User: An arginine sits on a strand of my target, the ABM domain-containing protein from Rhizobium. What does a nanobody need to bind the surface around it?

The target sequence: MSQSLVKITASLTAHPGKAEELRGLLLDMAPHCRAEPGNLRWDVWRDTEMPECYVLDELYRDAEATEAHRRTPHYQAYLAKVPALADRSALILEPVALEE

The starting nanobody: QVQLVESGGGSVQAGGSLRLSCVASGDTFSINFYGWFRQAPGKEREGVAALFWDLGSTYYADSVKGRFTVSLDNAKNTVYLQMNSLKPEDTALYYCAALWQYIRGGKPTREPFYWGQGTQVTVSA

In silico complex, binder last:
């Protein structure tokens, strides 16, 4: 079970003047992501020094759950909006050592 | 290295049509998302249409629903935006964007966005 986990760490740096709109988009999206059957975590963090920089902490039970996430209307709507608000990058991660 | 090059912009009267093209080069096997975005003078960049080609899903902004259609010719690595019933408020610089999913050892690893340079669309009243 834990060996199939997929973690996504996404970094979003808001364009000038866009930090509050980006925050709103992420907070509106979060409950929809958390309601996905294969989602285990979808948390929004903010850089303590760069308040325009947000980090998403996402955890999915397996790779199939991440593909299901991409098919959701809320992910597609998010992806259509976010490039206008922020620079985004994401790491897709596998477990090496996790506490149980 | 992914490059996206837009074309097909131009000037048209209100009610007219244009078809934009975006040619992707590089490793396109890993692109799961294409999006069209636009920015009018003095306005913020906004999402217009998106296509998740391997998933068969599309997204449209409310302002363009029923008028614009996004499609993909996978053999040519080209995404299209068919724009019908154009209005002056559609005047903007139109950009193509793609979400690239890098794969290593059969597993996805990174998902950066790539952008084109844009193509101008001008709709006169």
């Amino acid at each position: 079970m834990s060996q199939s986990l997929v973690k996504i760490t996404a970094s979003l740096t808001a364009h000038p003047g866009k930090a509050e709109e980006l925050r709103g988009l992420l907070l509106d999206m979060a409950p929809h992501c958390r309601a996905e059957p294969g989602n285990l975590r979808w948390d929004v963090w903010r850089d303590t020094e760069m308040p325009e920089c947000y980090v998403l902490d996402e955890l999915y039970r397996d790779a199939e759950a991440t593909e299901a996430h991409r098919r959701t209307p809320h992910y597609q709507a998010y992806l259509a909006k976010v490039p206008a608000l922020a620079d985004r990058s994401a790491l897709i991660l596998e477990p090496v050592a996790l506490e149980e | 290295q992914v490059q996206l090059v837009e074309s097909g912009g131009g000037s048209v009267q209100a009610g007219g049509s244009l078809r934009l093209s975006c040619v992707a080069s590089g490793d396109t096997f890993s692109i799961n998302f294409y999006g069209w975005f636009r920015q009018a003078p003095g306005k913020e960049r906004e999402g217009v249409a998106a296509l998740f080609w391997d998933l068969g899903s599309t997204y449209y902004a409310d302002s363009v629903k029923g008028r614009f259609t996004v499609s993909l010719d996978n053999a040519k690595n080209t995404v299209y935006l068919q724009m019908n019933s154009l209005k002056p408020e559609d005047t903007a610089l139109y950009y193509c964007a793609a979400l690239w999913q890098y794969i290593r050892g059969g597993k996805p690893t990174r998902e950066p966005f790539y952008w084109g340079q844009g193509t101008q669309v001008t709709v006169s009243a």

Advisor: We can compare each round of replacements with the incumbent, the best design so far. All structures and binding effects here are computed by a model, not measured. Numbering runs sequentially along each chain, without an antibody scheme.

User: What does p.Ser57Asp do in the binder's CDR2?

Advisor: The starting nanobody has no reliable placement on the target, so Ser57 has no assignable partners. The modelled interaction stays about the same. Placement remains uncertain with aspartate, and the start is still the incumbent.

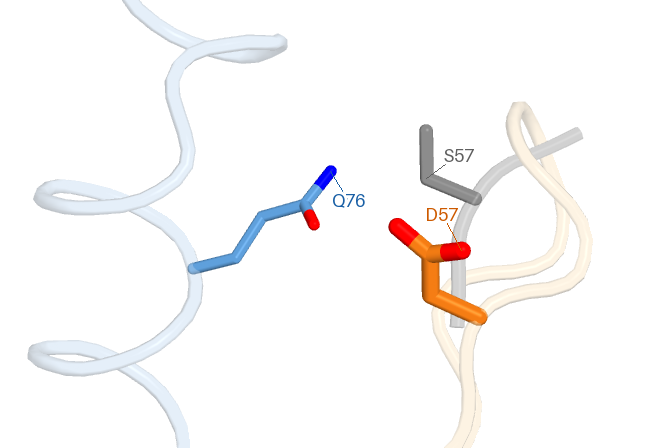
The p.Ser57Asp site, with the old side chain in gray, the new one in orange and target Gln76 in blue. Here and below, any dashes link polar atoms that lie close in one sampled model; a bond that most other predictions lack is treated as absent in the text.

User: And p.Arg110Phe, in CDR3?

Advisor: Arg110 likewise has no defined contacts. The replacement is predicted to diminish binding. It trades a charge for an aromatic ring, but there is no dependable complex to explain the loss.

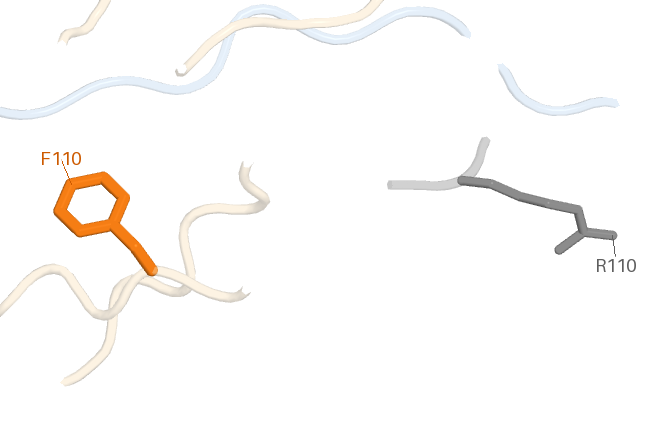
The p.Arg110Phe site, with the old binder laid onto the new pose and no target residue near enough to draw.

User: What about p.Phe113Val, in the same loop?

Advisor: What Phe113 touches is unresolved, and with valine the modelled interaction gets weaker. The smaller side chain offers less surface to bury, though that is only a guess while docking stays uncertain.

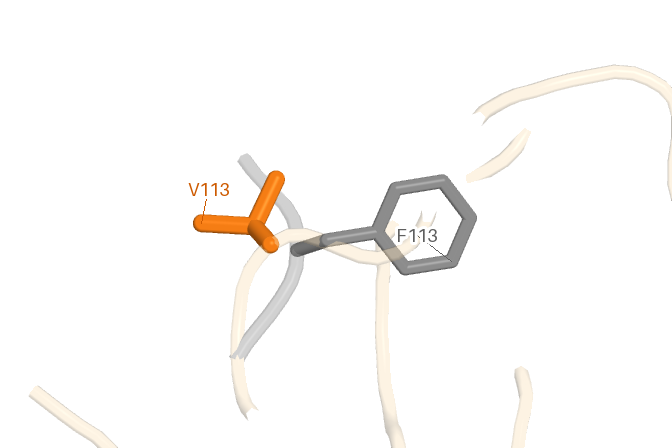
A view of p.Phe113Val, the old binder superposed on the new pose, with no target residue in range.

User: How does p.Lys107Pro fare?

Advisor: This CDR3 lysine has no established partner. Predicted binding is essentially unchanged. Proline restricts the backbone, yet the binder still does not settle, and lysine stays.

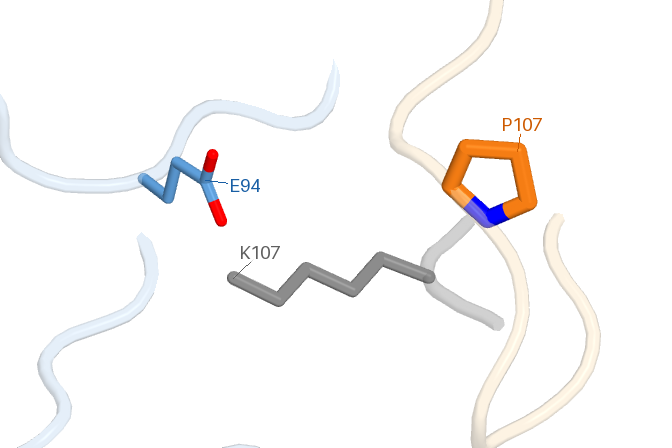
The replacement p.Lys107Pro, shown with target Glu94.

User: Back at position 110, what of p.Arg110Val?

Advisor: Starting again from the unplaced arginine, the modelled interaction holds about level. Valine yields no trustworthy placement and is not kept.

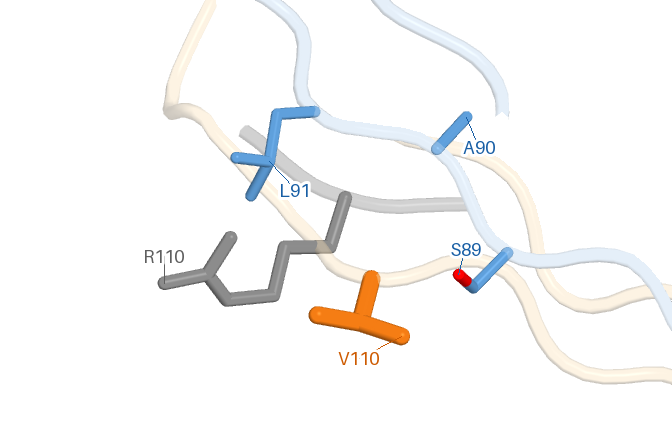
The replacement p.Arg110Val beside target Ser89, Ala90 and Leu91.

User: What happens with p.Phe33Lys in CDR1?

Advisor: Phe33's partners cannot be assigned in the starting design. Lysine is predicted to diminish binding. The complex remains too uncertain to say why, and the start stays the incumbent.

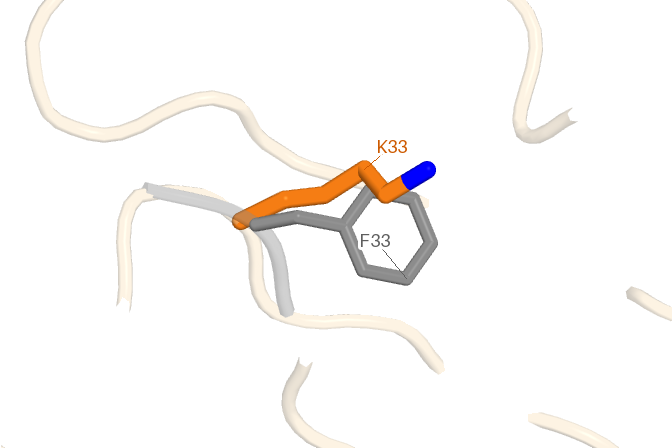
A view of p.Phe33Lys, the old binder overlaid on the new pose, with no target residue close enough to show.

User: And p.Glu111Gln together with p.Pro112Thr?

Advisor: Neither CDR3 residue has defined contacts beforehand. The modelled interaction gets much stronger, and this becomes the incumbent.

The binder now has a clear placement. Its Gln111 hydrogen-bonds to target Arg88, the strand arginine, pairs backbone to backbone with target Ala90, and rests against Ala90 and Ile92. Binder Thr112 only grazes target Arg88 and Ser89. Removing proline may let the loop lie along the target strand while glutamine secures it, but this round cannot divide the credit.

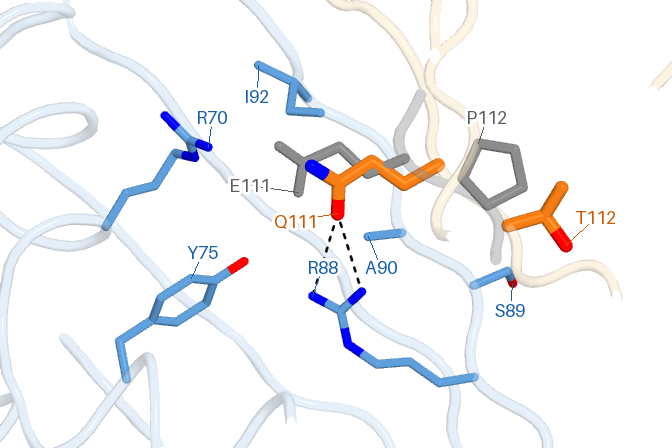
The pair p.Glu111Gln and p.Pro112Thr, with target residues including Arg88, Ser89, Ala90 and Ile92.

User: What does p.Tyr102Arg do on that background?

Advisor: Tyr102, in CDR3, makes no lasting contact with the target. The replacement is predicted to boost binding and is carried forward. Arginine finds no consistent partner either, so the contacts do not explain the gain.

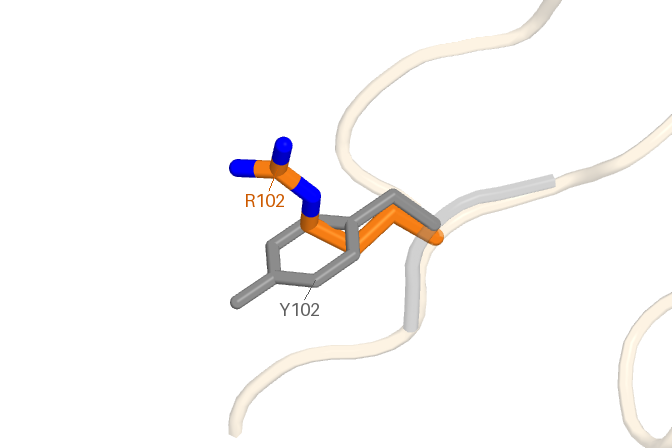
The p.Tyr102Arg site, with no target residue within drawing distance.

User: How about p.Asn32Phe with p.Tyr59Trp?

Advisor: Asn32 in CDR1 brushes target Arg70, while Tyr59 in CDR2 lies against the target's helical Ala77 and Ala80. The modelled interaction gets weaker, so neither replacement stays.

Phe32 packs against Arg70, and Trp59 reaches target Lys81 as well as both alanines. Binder Leu99 gains packing with target Leu79, but binder Leu55 loses Arg70. The bulkier rings may shift an existing fit, so added contacts need not mean improvement.

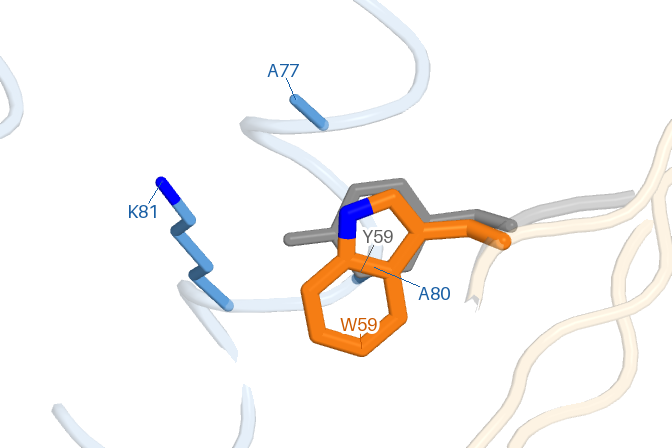
The replacement p.Tyr59Trp against target Ala77, Ala80 and Lys81.

User: What follows from p.Pro108Arg?

Advisor: Pro108 in CDR3 just skims target Ile92. Arginine is predicted to diminish binding and is dropped. It forms a salt bridge with target Glu67, and binder Leu99 again settles against target Leu79, but the new charge also sits near target Arg70. That repulsion, or the loss of proline's stiffness, may outweigh the bridge.

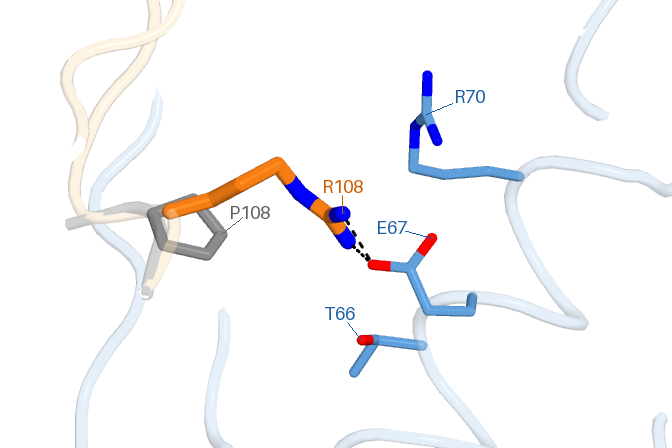
The replacement p.Pro108Arg near target Thr66, Glu67 and Arg70.

User: And p.Tyr59Phe combined with p.Phe113Gln?

Advisor: Binder Tyr59 covers target Ala77 and Ala80, and binder Phe113 nestles against target Leu79, Pro83 and Arg88. The modelled interaction gets much weaker, and the incumbent stands.

Phe59 retains only a glancing contact with Ala80. Gln113 keeps Pro83 and hydrogen-bonds to the backbone of target Ala86, but gives up Leu79 and Arg88. Losing a ring that spans helix and strand is plausibly costly, although either replacement could contribute.

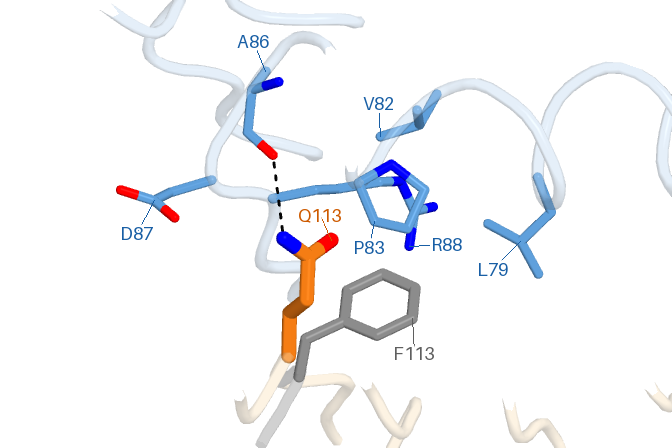
The replacement p.Phe113Gln among target residues including Leu79, Pro83, Ala86 and Arg88.

User: What about p.Phe33Leu by itself?

Advisor: In the incumbent, Phe33 sits on target Leu79 and Ala80. Leucine is predicted to diminish binding sharply. It holds Leu79 but misses Ala80, and binder Phe113 comes away from target Arg88. Being hydrophobic seems insufficient here; the ring's size and flat shape probably matter.

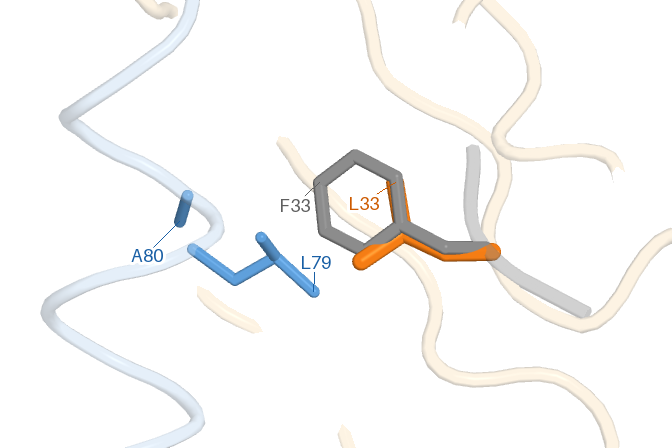
The replacement p.Phe33Leu facing target Leu79 and Ala80.

User: How do p.Phe52Ile and p.Gln111Ile do together?

Advisor: Phe52 in CDR2 leans on target Gln76 and Leu79, while binder Gln111 engages target Arg88, Ala90 and Ile92. The modelled interaction becomes far weaker, and the binder can no longer be placed reliably. The pair may disturb the helix and strand contacts at once, but their separate effects are unknown.

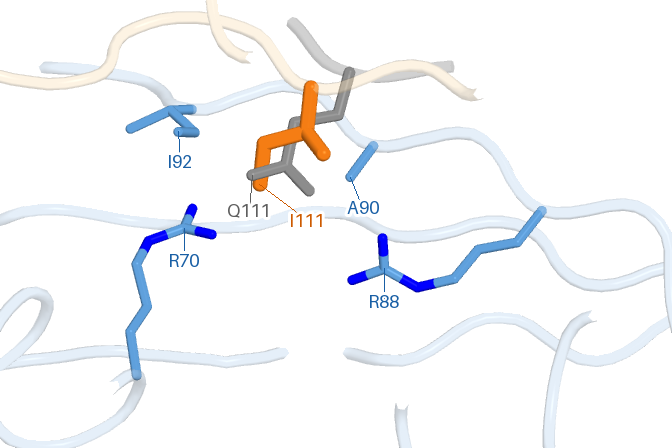
The replacement p.Gln111Ile with target Arg70, Arg88, Ala90 and Ile92.

User: What is the effect of p.Leu99Trp?

Advisor: Leu99 in CDR3 lightly touches target Leu79 and Arg88. Tryptophan is predicted to diminish binding greatly, so leucine remains. The new ring presses on Arg88 while binder Phe113 loses its contact there, suggesting that the two compete for space. A new salt bridge from binder Lys107 to target Glu94 does not make up the difference.

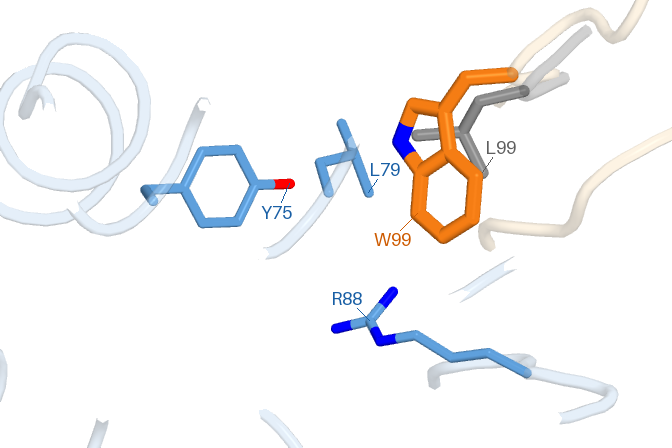
The replacement p.Leu99Trp beside target Tyr75, Leu79 and Arg88.

User: And p.Phe33Arg with p.Tyr59Asp?

Advisor: Between them, the two binder rings cover target Ala77, Leu79 and Ala80. The modelled interaction gets far weaker, and no dependable placement survives. Charged groups are costly to bury and probably suit this nonpolar patch poorly, though neither replacement is isolated here.

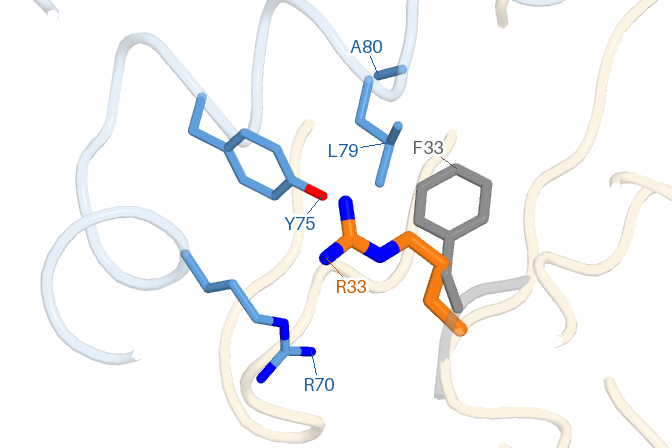
A view of p.Phe33Arg, the variant laid onto the earlier design's pose, with target Arg70, Tyr75, Leu79 and Ala80.

User: What about p.Ser57Pro plus p.Gln111Thr?

Advisor: Binder Ser57 hydrogen-bonds to target Gln76. Binder Gln111 bonds to target Arg88 and Ala90 and packs against Ala90 and Ile92. Predicted binding falls steeply, leaving the incumbent in place.

Pro57 has no stable partner, and Thr111 keeps the hydrogen bonds without the packing. Binder Phe33 loses target Ala80, and binder Leu55 loses target Arg70. Binder Asp54 gains a salt bridge to target Arg71, while binder Thr58 and Leu99 meet target Gln76 and Leu79, respectively. This looks like a shift into a poorer fit, which either replacement could drive.

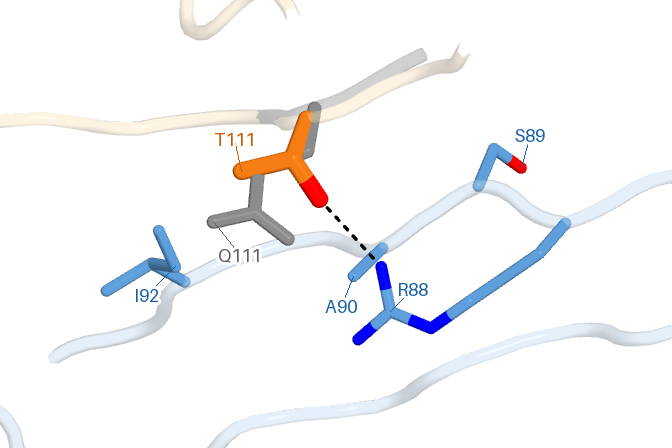
The replacement p.Gln111Thr alongside target Arg88, Ser89, Ala90 and Ile92.

User: How does p.Phe33Tyr compare with the incumbent?

Advisor: Phe33 rests on target Leu79 and Ala80. With the added hydroxyl, the modelled interaction gets weaker. Tyr33 still packs against Leu79 and hydrogen-bonds to its backbone, but loses Ala80, as leucine does. Covering both target residues appears to matter more than the extra bond, and phenylalanine stays.

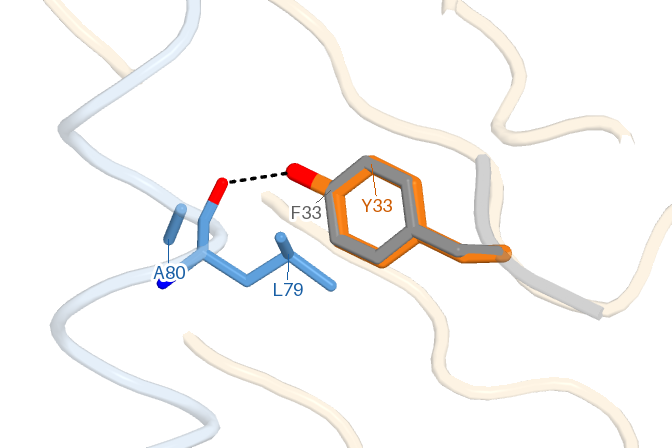
The replacement p.Phe33Tyr next to target Leu79 and Ala80.

User: What does p.Arg110Tyr do?

Advisor: Binder Arg110 now lies against target Leu91. Tyrosine is predicted to boost binding and joins the incumbent. It keeps Leu91 and adds target Ser89, so it may cover the strand more fully. That is no general case for aromatic rings, since phenylalanine here lowers predicted binding in the starting design. Either the hydroxyl or the changed loop could account for the difference.

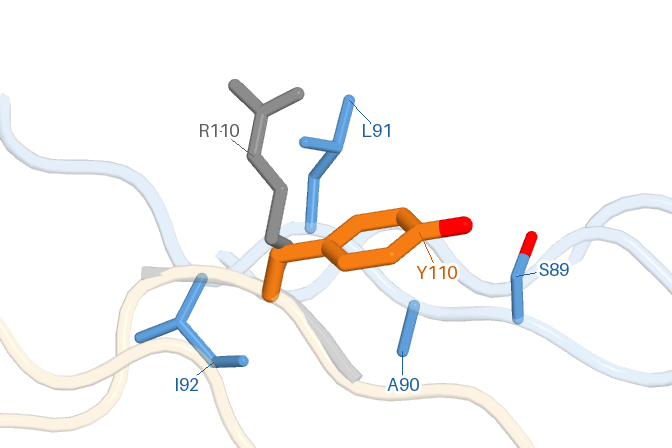
The replacement p.Arg110Tyr along target Ser89, Ala90, Leu91 and Ile92.

User: And p.Gln111Leu?

Advisor: Binder Gln111 hydrogen-bonds to target Arg88, pairs with the backbone of Ala90 and touches Ile92. The modelled interaction gets weaker, so glutamine is retained. Leucine preserves the backbone pairing and the Ile92 contact but loses the bond to Arg88, and binder Ala50 slips off target Ala80. This lone replacement suggests that glutamine's polar tip contributes in its own right.

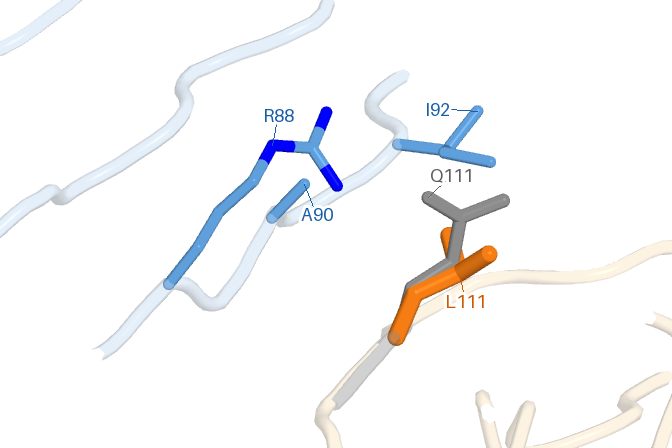
The replacement p.Gln111Leu with target Arg88, Ala90 and Ile92.

User: Which design comes out best overall?

Advisor: The one carrying p.Tyr102Arg, p.Arg110Tyr, p.Glu111Gln and p.Pro112Thr. Its modelled interaction is much stronger than the start's, and its interface is confidently predicted.

Its sequence: QVQLVESGGGSVQAGGSLRLSCVASGDTFSINFYGWFRQAPGKEREGVAALFWDLGSTYYADSVKGRFTVSLDNAKNTVYLQMNSLKPEDTALYYCAALWQRIRGGKPTYQTFYWGQGTQVTVSA

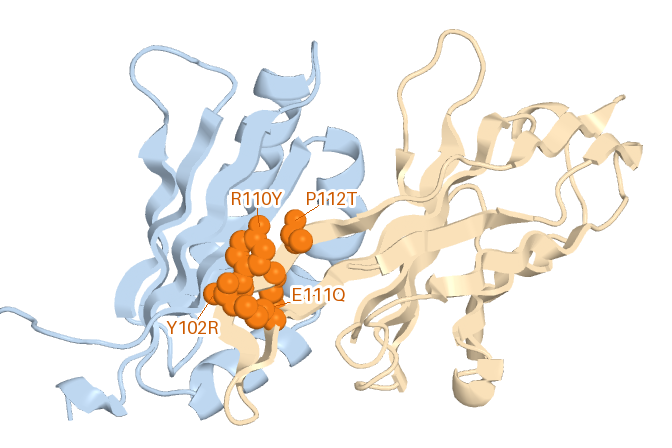
The whole final complex, with the target in pale blue, the binder in pale orange and side chains that differ from the start as orange spheres.

User: So what does this target want from a binder?

Advisor: The predictions favor a CDR3 that runs along the target strand, with binder Thr109 and Gln111 pairing with the backbones of target Ile92 and Ala90. They favor glutamine at 111, bonded to target Arg88, and tyrosine at 110 over target Ser89 and Leu91. Binder Thr112 is never assessed alone, and the benefit of Arg102 is unexplained.

On the helical surface, they favor aromatic cover: binder Phe33 on target Leu79 and Ala80, and binder Phe113 across target Leu79, Pro83 and Arg88. The binder's Phe52, Tyr59, Ala50 and framework Phe37 and Trp115 extend that patch, and its Leu55 lies on target Arg70 and Arg71. Binder Ser57 bonds to target Gln76, while binder Glu44 and Asp54 form salt bridges with target Lys18 and Arg70, though no round tests those bridges.

The predictions argue against making binder position 33 smaller or more polar, removing the ring at 113, putting tryptophan at 99, or placing arginine at 108 near target Arg70. They favor preserving the existing packing over trading it for a new hydrogen bond or salt bridge.